The target is an AAA family ATPase from Thermoactinomyces, possibly a single domain of it.

Target sequence: MEMRIALTGKAGAGKDSVADLLVENCGFERLAFADALKEFDRQIFGESKVKNRRRLQELGQLCRKFDEEVWIKHLDKKLEQAGERVVITDLRQMNEYEFCKRKGFVIVKVHADDDVRLERLKARGDNFQPEDLRHETELAVDDIPYDQLIDNNGDYEALVVQVLMLINSYANKLNSWRLP

Starting minibinder: DIIKEMIELVKILLKFARKGYPKLKKKADKGPNEKIIIYIFQVEQLIKDLEKRLEKLEKEEKQ

Computed backbone of the complex, before any changes:
Amino acid sequence: MEMRIALTGKAGAGKDSVADLLVENCGFERLAFADALKEFDRQIFGESKVKNRRRLQELGQLCRKFDEEVWIKHLDKKLEQAGERVVITDLRQMNEYEFCKRKGFVIVKVHADDDVRLERLKARGDNFQPEDLRHETELAVDDIPYDQLIDNNGDYEALVVQVLMLINSYANKLNSWRLP
Amino acid sequence: DIIKEMIELVKILLKFARKGYPKLKKKADKGPNEKIIIYIFQVEQLIKDLEKRLEKLEKEEKQ
């Protein structure tokens, strides 16, 4: 039975924690639009233990100037080979949103306040700067429509309950569609 | 095979809820608060609803 979830939200909001719960408890396969970009960045610049968020953002944007759908095309190939349960972790652009809707994804926004996000990014060793909050790719997230919201300012148990309710909504929808 | 797919989904969700429930109870026992008690109630109701749904689906599958 097919379940397709696309996570949107700003860096450090907790999209990875939601994906971990889905992978570990519900057998989801994790995909990201940035997967191919990160692999190419690693091949060009070598391995790094510290994320270079600005370089990834700029490289990704540069490639999109030549083909707006380049990262979507890479993900689409992976999606064709994926199993029945897929979570995309990094929906950020309107054309990515349109792709996800065409492919039957439920759009879930993961939210956390800016100060919470910055602290989480610092704790991970991410080279995220306050001015990155105004970067084109971060601002574009504000315009992405969503079907459901997860508030990740609270504790881990609040997150678990919200993910449970998300999966339960799939079960309810499938049941109501099947029979009058 | 829609019935079998629904049974699989309900079983996955039941397992997930049953895994999380004891952890919620342990946290409440150590330091109860209004939020954790609400979460316990929500998960308890979810488990009961899922058990009922599974029973119906398994009966339907045997038809």

Every structure and binding effect described here is a computational prediction, not a measurement.

The first variant combines E5→V and K19→R in the binder's first helix with V43→T in its second. Predicted affinity falls sharply. V5 still touches target M1, and R19 keeps the hydrogen bond to target N25. T43 brings a hydroxyl near the nonpolar target V161 and loses a faint contact with target L164, as binder L13 also loses its hold there. Weaker hydrophobic packing may contribute, but no single swap can be blamed. The starting design remains the template on which the next variant is built.

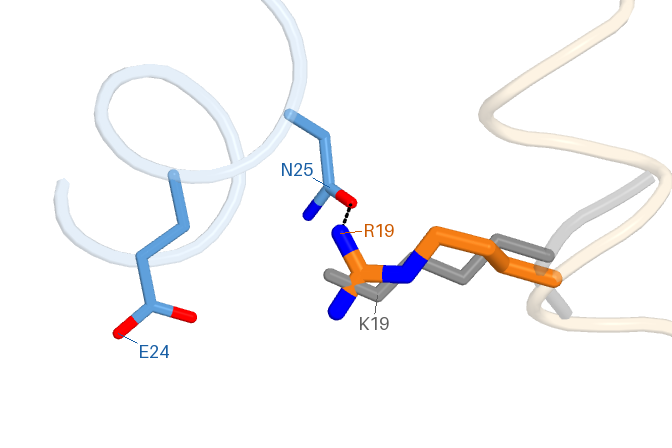
K19→R beside target E24 and N25, with the old side chain gray, the new one orange and target residues blue. In every panel, a dashed line is a polar contact in that particular model; the text counts only contacts that most of the models share.

With L13→M in the first helix and L46→F and L57→T in the second, the binder is far less likely to bind, by the model. In the template, L13 lies against target L164, I167 and N168, L46 meets N168, and L57 grazes target R178. The variant cannot be placed reliably on the target, so there are no new contacts to explain the loss.

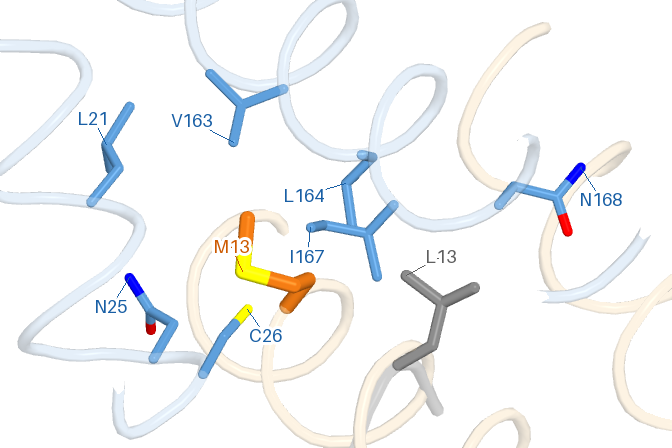
L13→M laid onto the template's pose, with target L164, I167, N168 and their neighbours.

Next come L13→Y, L50→F and E60→V, the last two in the second helix. The modelled interface deteriorates badly. Y13 keeps target I167 but trades L164 and N168 for M3 and C26, while binder E5, M6 and L9 each lose a contact. F50 makes fuller contact with target N168, and V60 cannot form the salt bridge that E60 made with target R178. Aromatic bulk, the lost charge pair or both could be responsible.

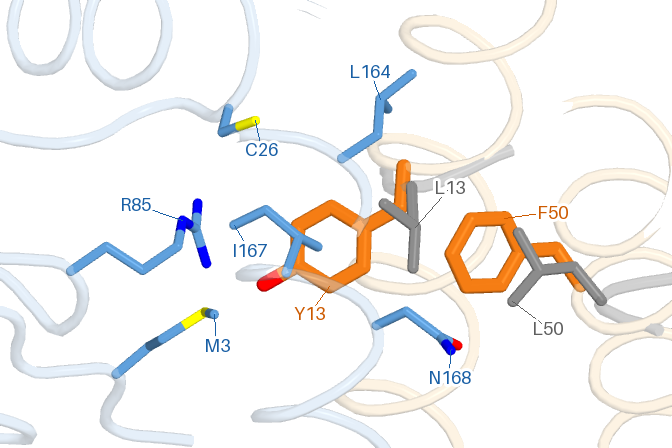
L13→Y and L50→F with target M3, C26, R85, L164, I167 and N168.

F16→V, midway along the first helix, makes predicted affinity fall. The phenyl ring spans target N25, C26, V160, V163 and L164, whereas valine reaches only N25 and L164. Binder K19 also loses its hydrogen bond to N25. New contacts appear elsewhere, but they apparently cannot compensate for an underfilled hydrophobic pocket.

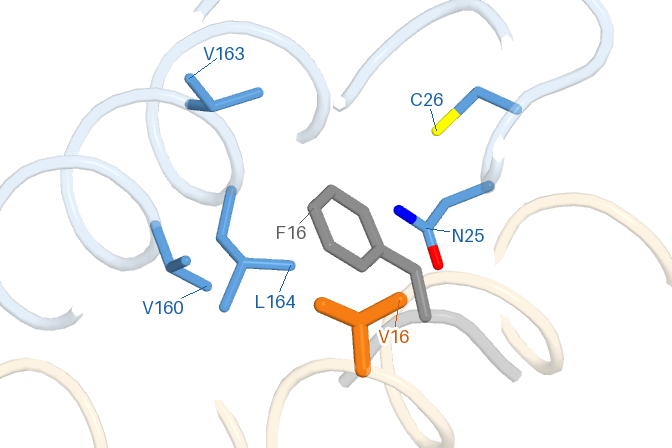
F16→V among target N25, C26, V160, V163 and L164.

After E5→T, predicted affinity is essentially unchanged. Either side chain rests against M1 at the target's N-terminus, which suggests that this contact does not need a negative charge. The template keeps E5.

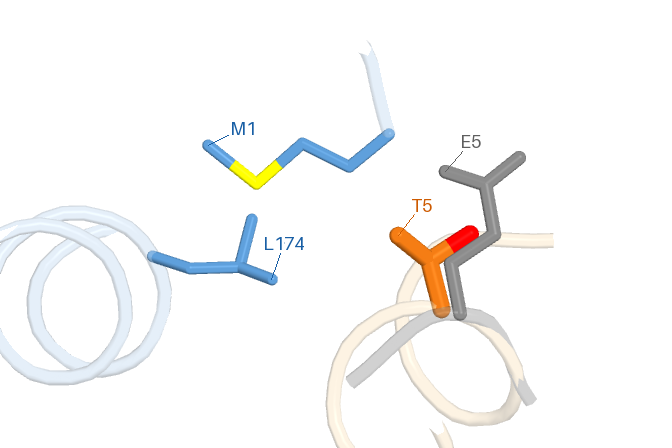
E5→T with target M1 and L174.

When the second helix takes Y39→F, the modelled interface improves. Both rings lie against target A158 and V161, so removing the hydroxyl plausibly gives this nonpolar surface a better partner. The packing shifts as well: binder V43 settles against V161 and M6 moves from target L174 to M1, though L13 loses target L164 and N168. This variant becomes the template.

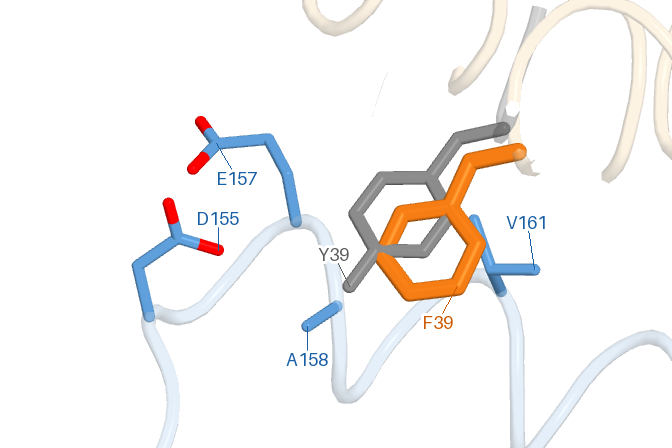
Y39→F with target D155, E157, A158 and V161.

Trying F16→W on that template, predicted affinity falls steeply. Tryptophan touches the same target residues as phenylalanine, now including L21. However, binder A17 loses target L164 and binder L9 loses target A171, hinting that the larger ring nudges the helix out of place. Given the valine result, this pocket seems to need a closely matched size.

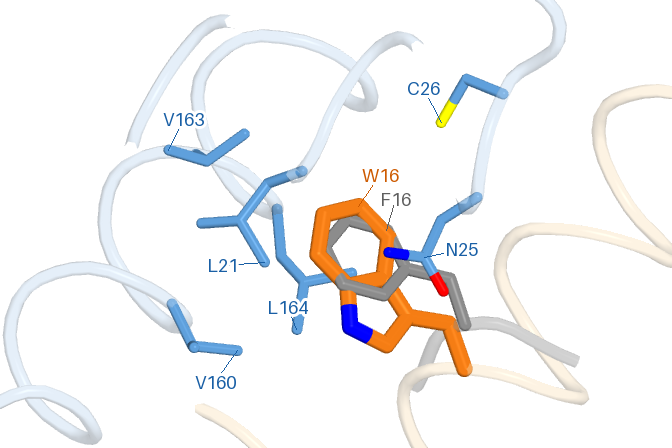
F16→W among target L21, N25, C26, V160, V163 and L164.

R53→Q, late in the second helix, leaves the binder about as likely to bind, by the model. Arginine hydrogen-bonds to target N168 and N172, while glutamine only brushes N172. Those bonds seem to add little, perhaps because water can satisfy the same groups. The swap is not kept.

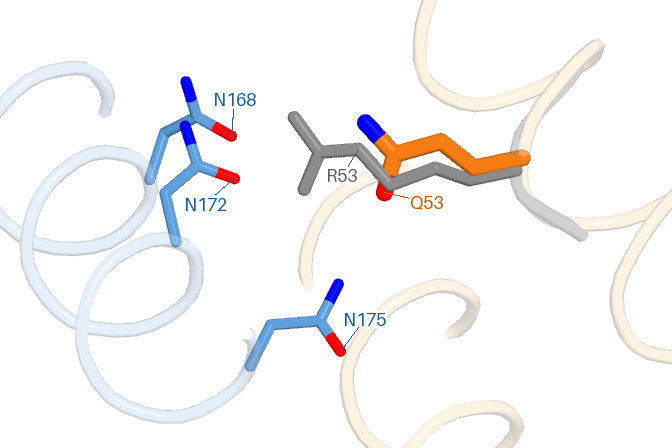
R53→Q with target N168, N172 and N175.

Predicted affinity rises when I2→V, L13→I and R53→K are made together. V2, at the start of the first helix, makes firmer contact with target R178 than isoleucine did. I13 keeps target I167 and regains N168, and K53 hydrogen-bonds to target N172 but not N168. Branching close to the backbone may give a snugger fit at positions 2 and 13, although the credit cannot be divided. All three swaps enter the template.

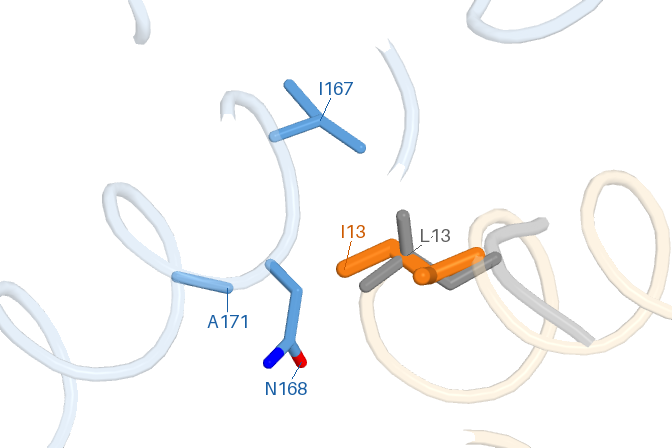
L13→I with target I167, N168 and A171.

The following variant carries G20→T in the first helix and is more likely to bind, by the model. Glycine makes no lasting contact, whereas threonine reaches target V160, probably filling a gap beside the F16 pocket. Replacing a flexible glycine may also steady the helix. Nearby, binder L24 gains target E157, V43 shifts from target V161 to L164, and F16 loses target L21. T20 is carried forward.

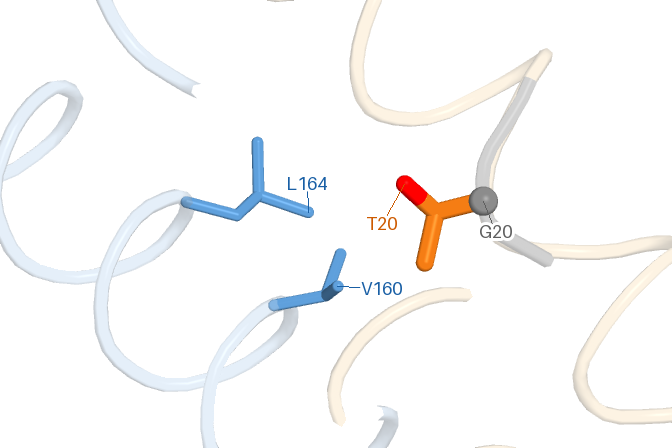
G20→T with target V160 and L164.

For L9→T in the first helix, the modelled interface holds about level. Leucine lies against target M3 and A171. The shorter threonine meets target M1 instead, and binder E5 loses its hydrogen bond to the M1 backbone. A large hydrophobic side chain appears dispensable here, though the template keeps L9.

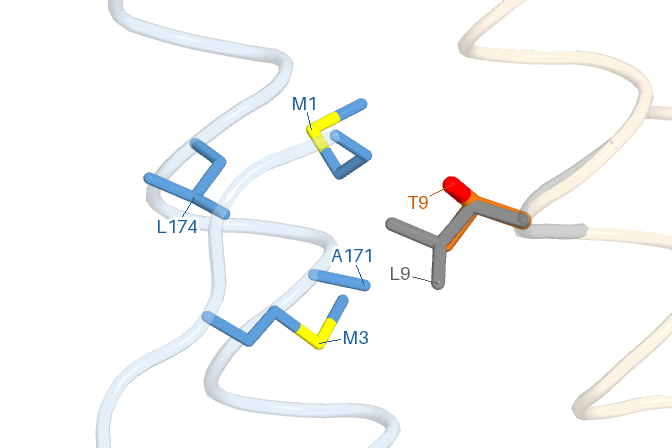
L9→T with target M1, M3, A171 and L174.

K19→S joins Q42→F and L46→N in the second helix, and predicted affinity falls. Serine loses the hydrogen bond to target N25. F42 sits against target L164 and M165, where glutamine only skimmed V161 and M165. N46 hydrogen-bonds to target N168 but gives up leucine's nonpolar contact with L164 and M165, and binder V43 loses L164 too. The new contacts apparently do not repay these losses, though the swaps cannot be separated.

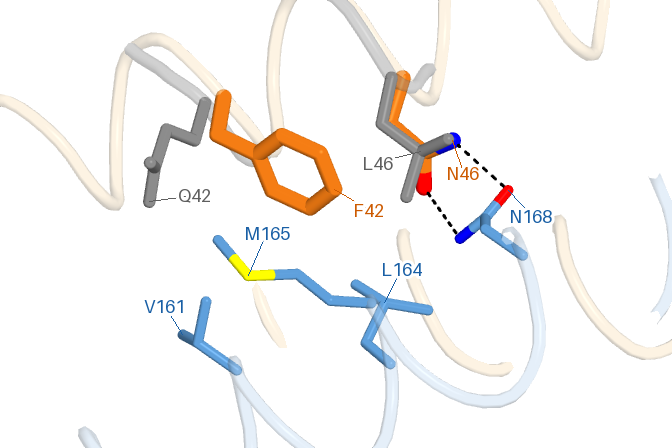
L46→N and Q42→F with target V161, L164, M165 and N168.

The combination I3→G, L9→E and F39→M leaves predicted affinity about where it was. Binder position 3, early in the first helix, has no steady contact either way. E9 keeps target M3 and A171, adds M1 and forms a salt bridge with target R85, while binder E5 and M6 lose M1. M39 covers target A158 and V161 as phenylalanine did, so a ring may be optional there. Gains and losses could be cancelling, and the template stays.

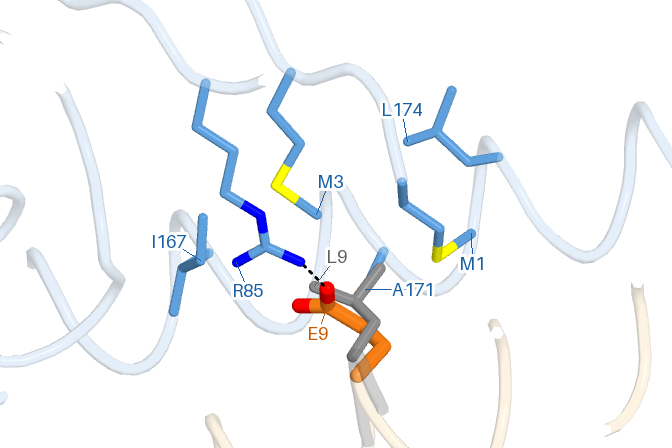
L9→E with target R85, M1, M3, A171 and their neighbours.

Making I12→L and K19→H in the first helix along with L46→F, the modelled interface deteriorates severely. L12 keeps isoleucine's contact with target C26, but H19 loses the hydrogen bond to target N25. F46 retains target L164 and N168 without M165, and neighbouring binder I13 loses N168, possibly through crowding. Both variants containing F46 fare very poorly, but each carries other swaps.

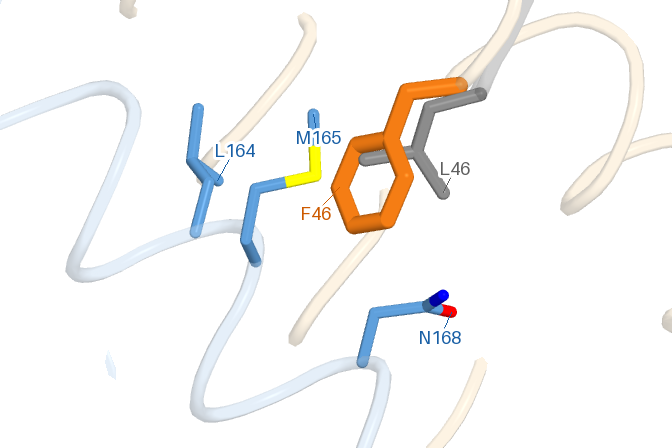
L46→F with target L164, M165 and N168.

With V43→S alone, the binder is less likely to bind, by the model. Valine sits against target L164, while serine only grazes V161, L164 and M165. A small polar group probably covers this hydrophobic stretch poorly, which would also fit the earlier variant containing T43.

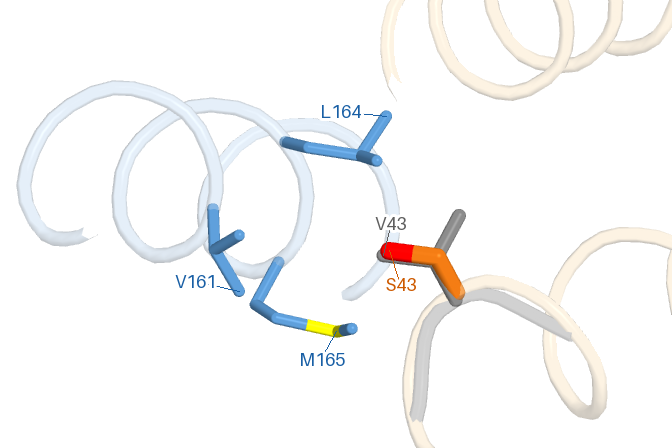
V43→S with target V161, L164 and M165.

R18→Q in the first helix produces no real change in predicted affinity. Neither side chain holds a contact with the target, so this charge seems to matter little. R18 stays.

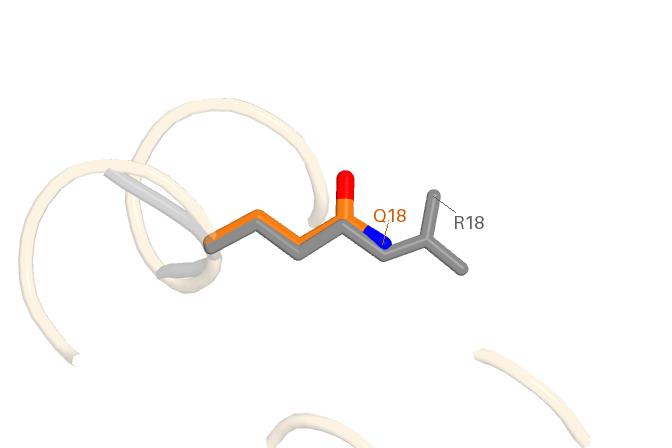
R18→Q, with no target residue close enough to be drawn.

On making L9→H, the modelled interface neither improves nor deteriorates appreciably. Histidine keeps target M3 but loses A171, and binder M6 loses target M1. Binder E8 gains a salt bridge with target R85 while approaching the like charge of target E84. Position 9 again looks tolerant, and the swap is not adopted.

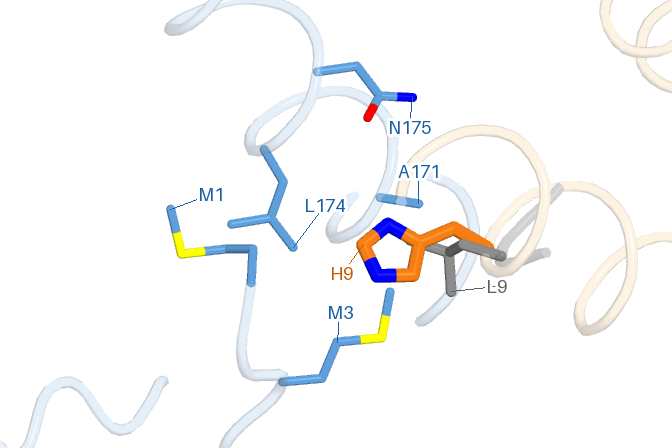
L9→H with target M1, M3, A171, L174 and N175.

The best design overall is the template carrying I2→V, L13→I, G20→T, Y39→F and R53→K. Its predicted affinity is far above that of the start, and its interface is modelled with confidence.

Final minibinder: DVIKEMIELVKIILKFARKTYPKLKKKADKGPNEKIIIFIFQVEQLIKDLEKKLEKLEKEEKQ

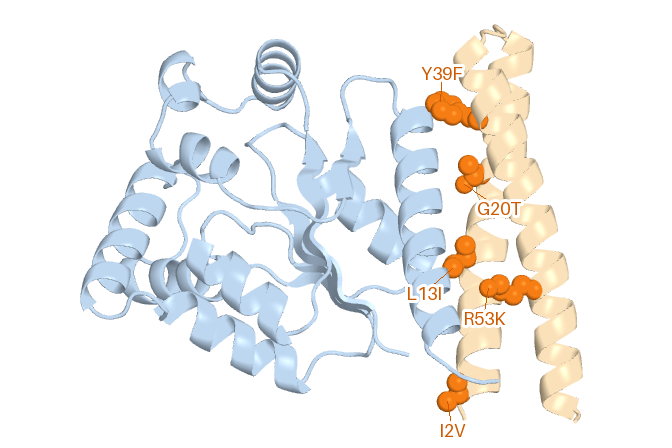
The final complex, with the target pale blue, the binder pale orange and side chains that differ from the start as orange spheres.

For this target, the predictions favor well-fitted, mostly nonpolar side chains along the helix running through target V160, V161, L164, M165 and I167. Binder position 16 anchors the interface and prefers phenylalanine to both the smaller valine and the larger tryptophan. Threonine beats glycine at 20, position 39 does better without tyrosine's hydroxyl, and 43 favors valine over a small polar residue.

On evidence from combined swaps only, the predictions also favor isoleucine at binder position 13, leucine at 46 and lysine at 19 facing target N25. Treat methionine or tyrosine at 13 and phenylalanine or asparagine at 46 with caution. Binder K27 forms salt bridges with target D155 and E157 in both the starting and final designs, but its contribution is untested. Positions 5, 9, 18 and 53 tolerate change, and extra polar contacts at the edges bring no clear predicted gain. Above all, avoid leaving gaps, forcing in bulk or placing polar groups against the target's hydrophobic patch.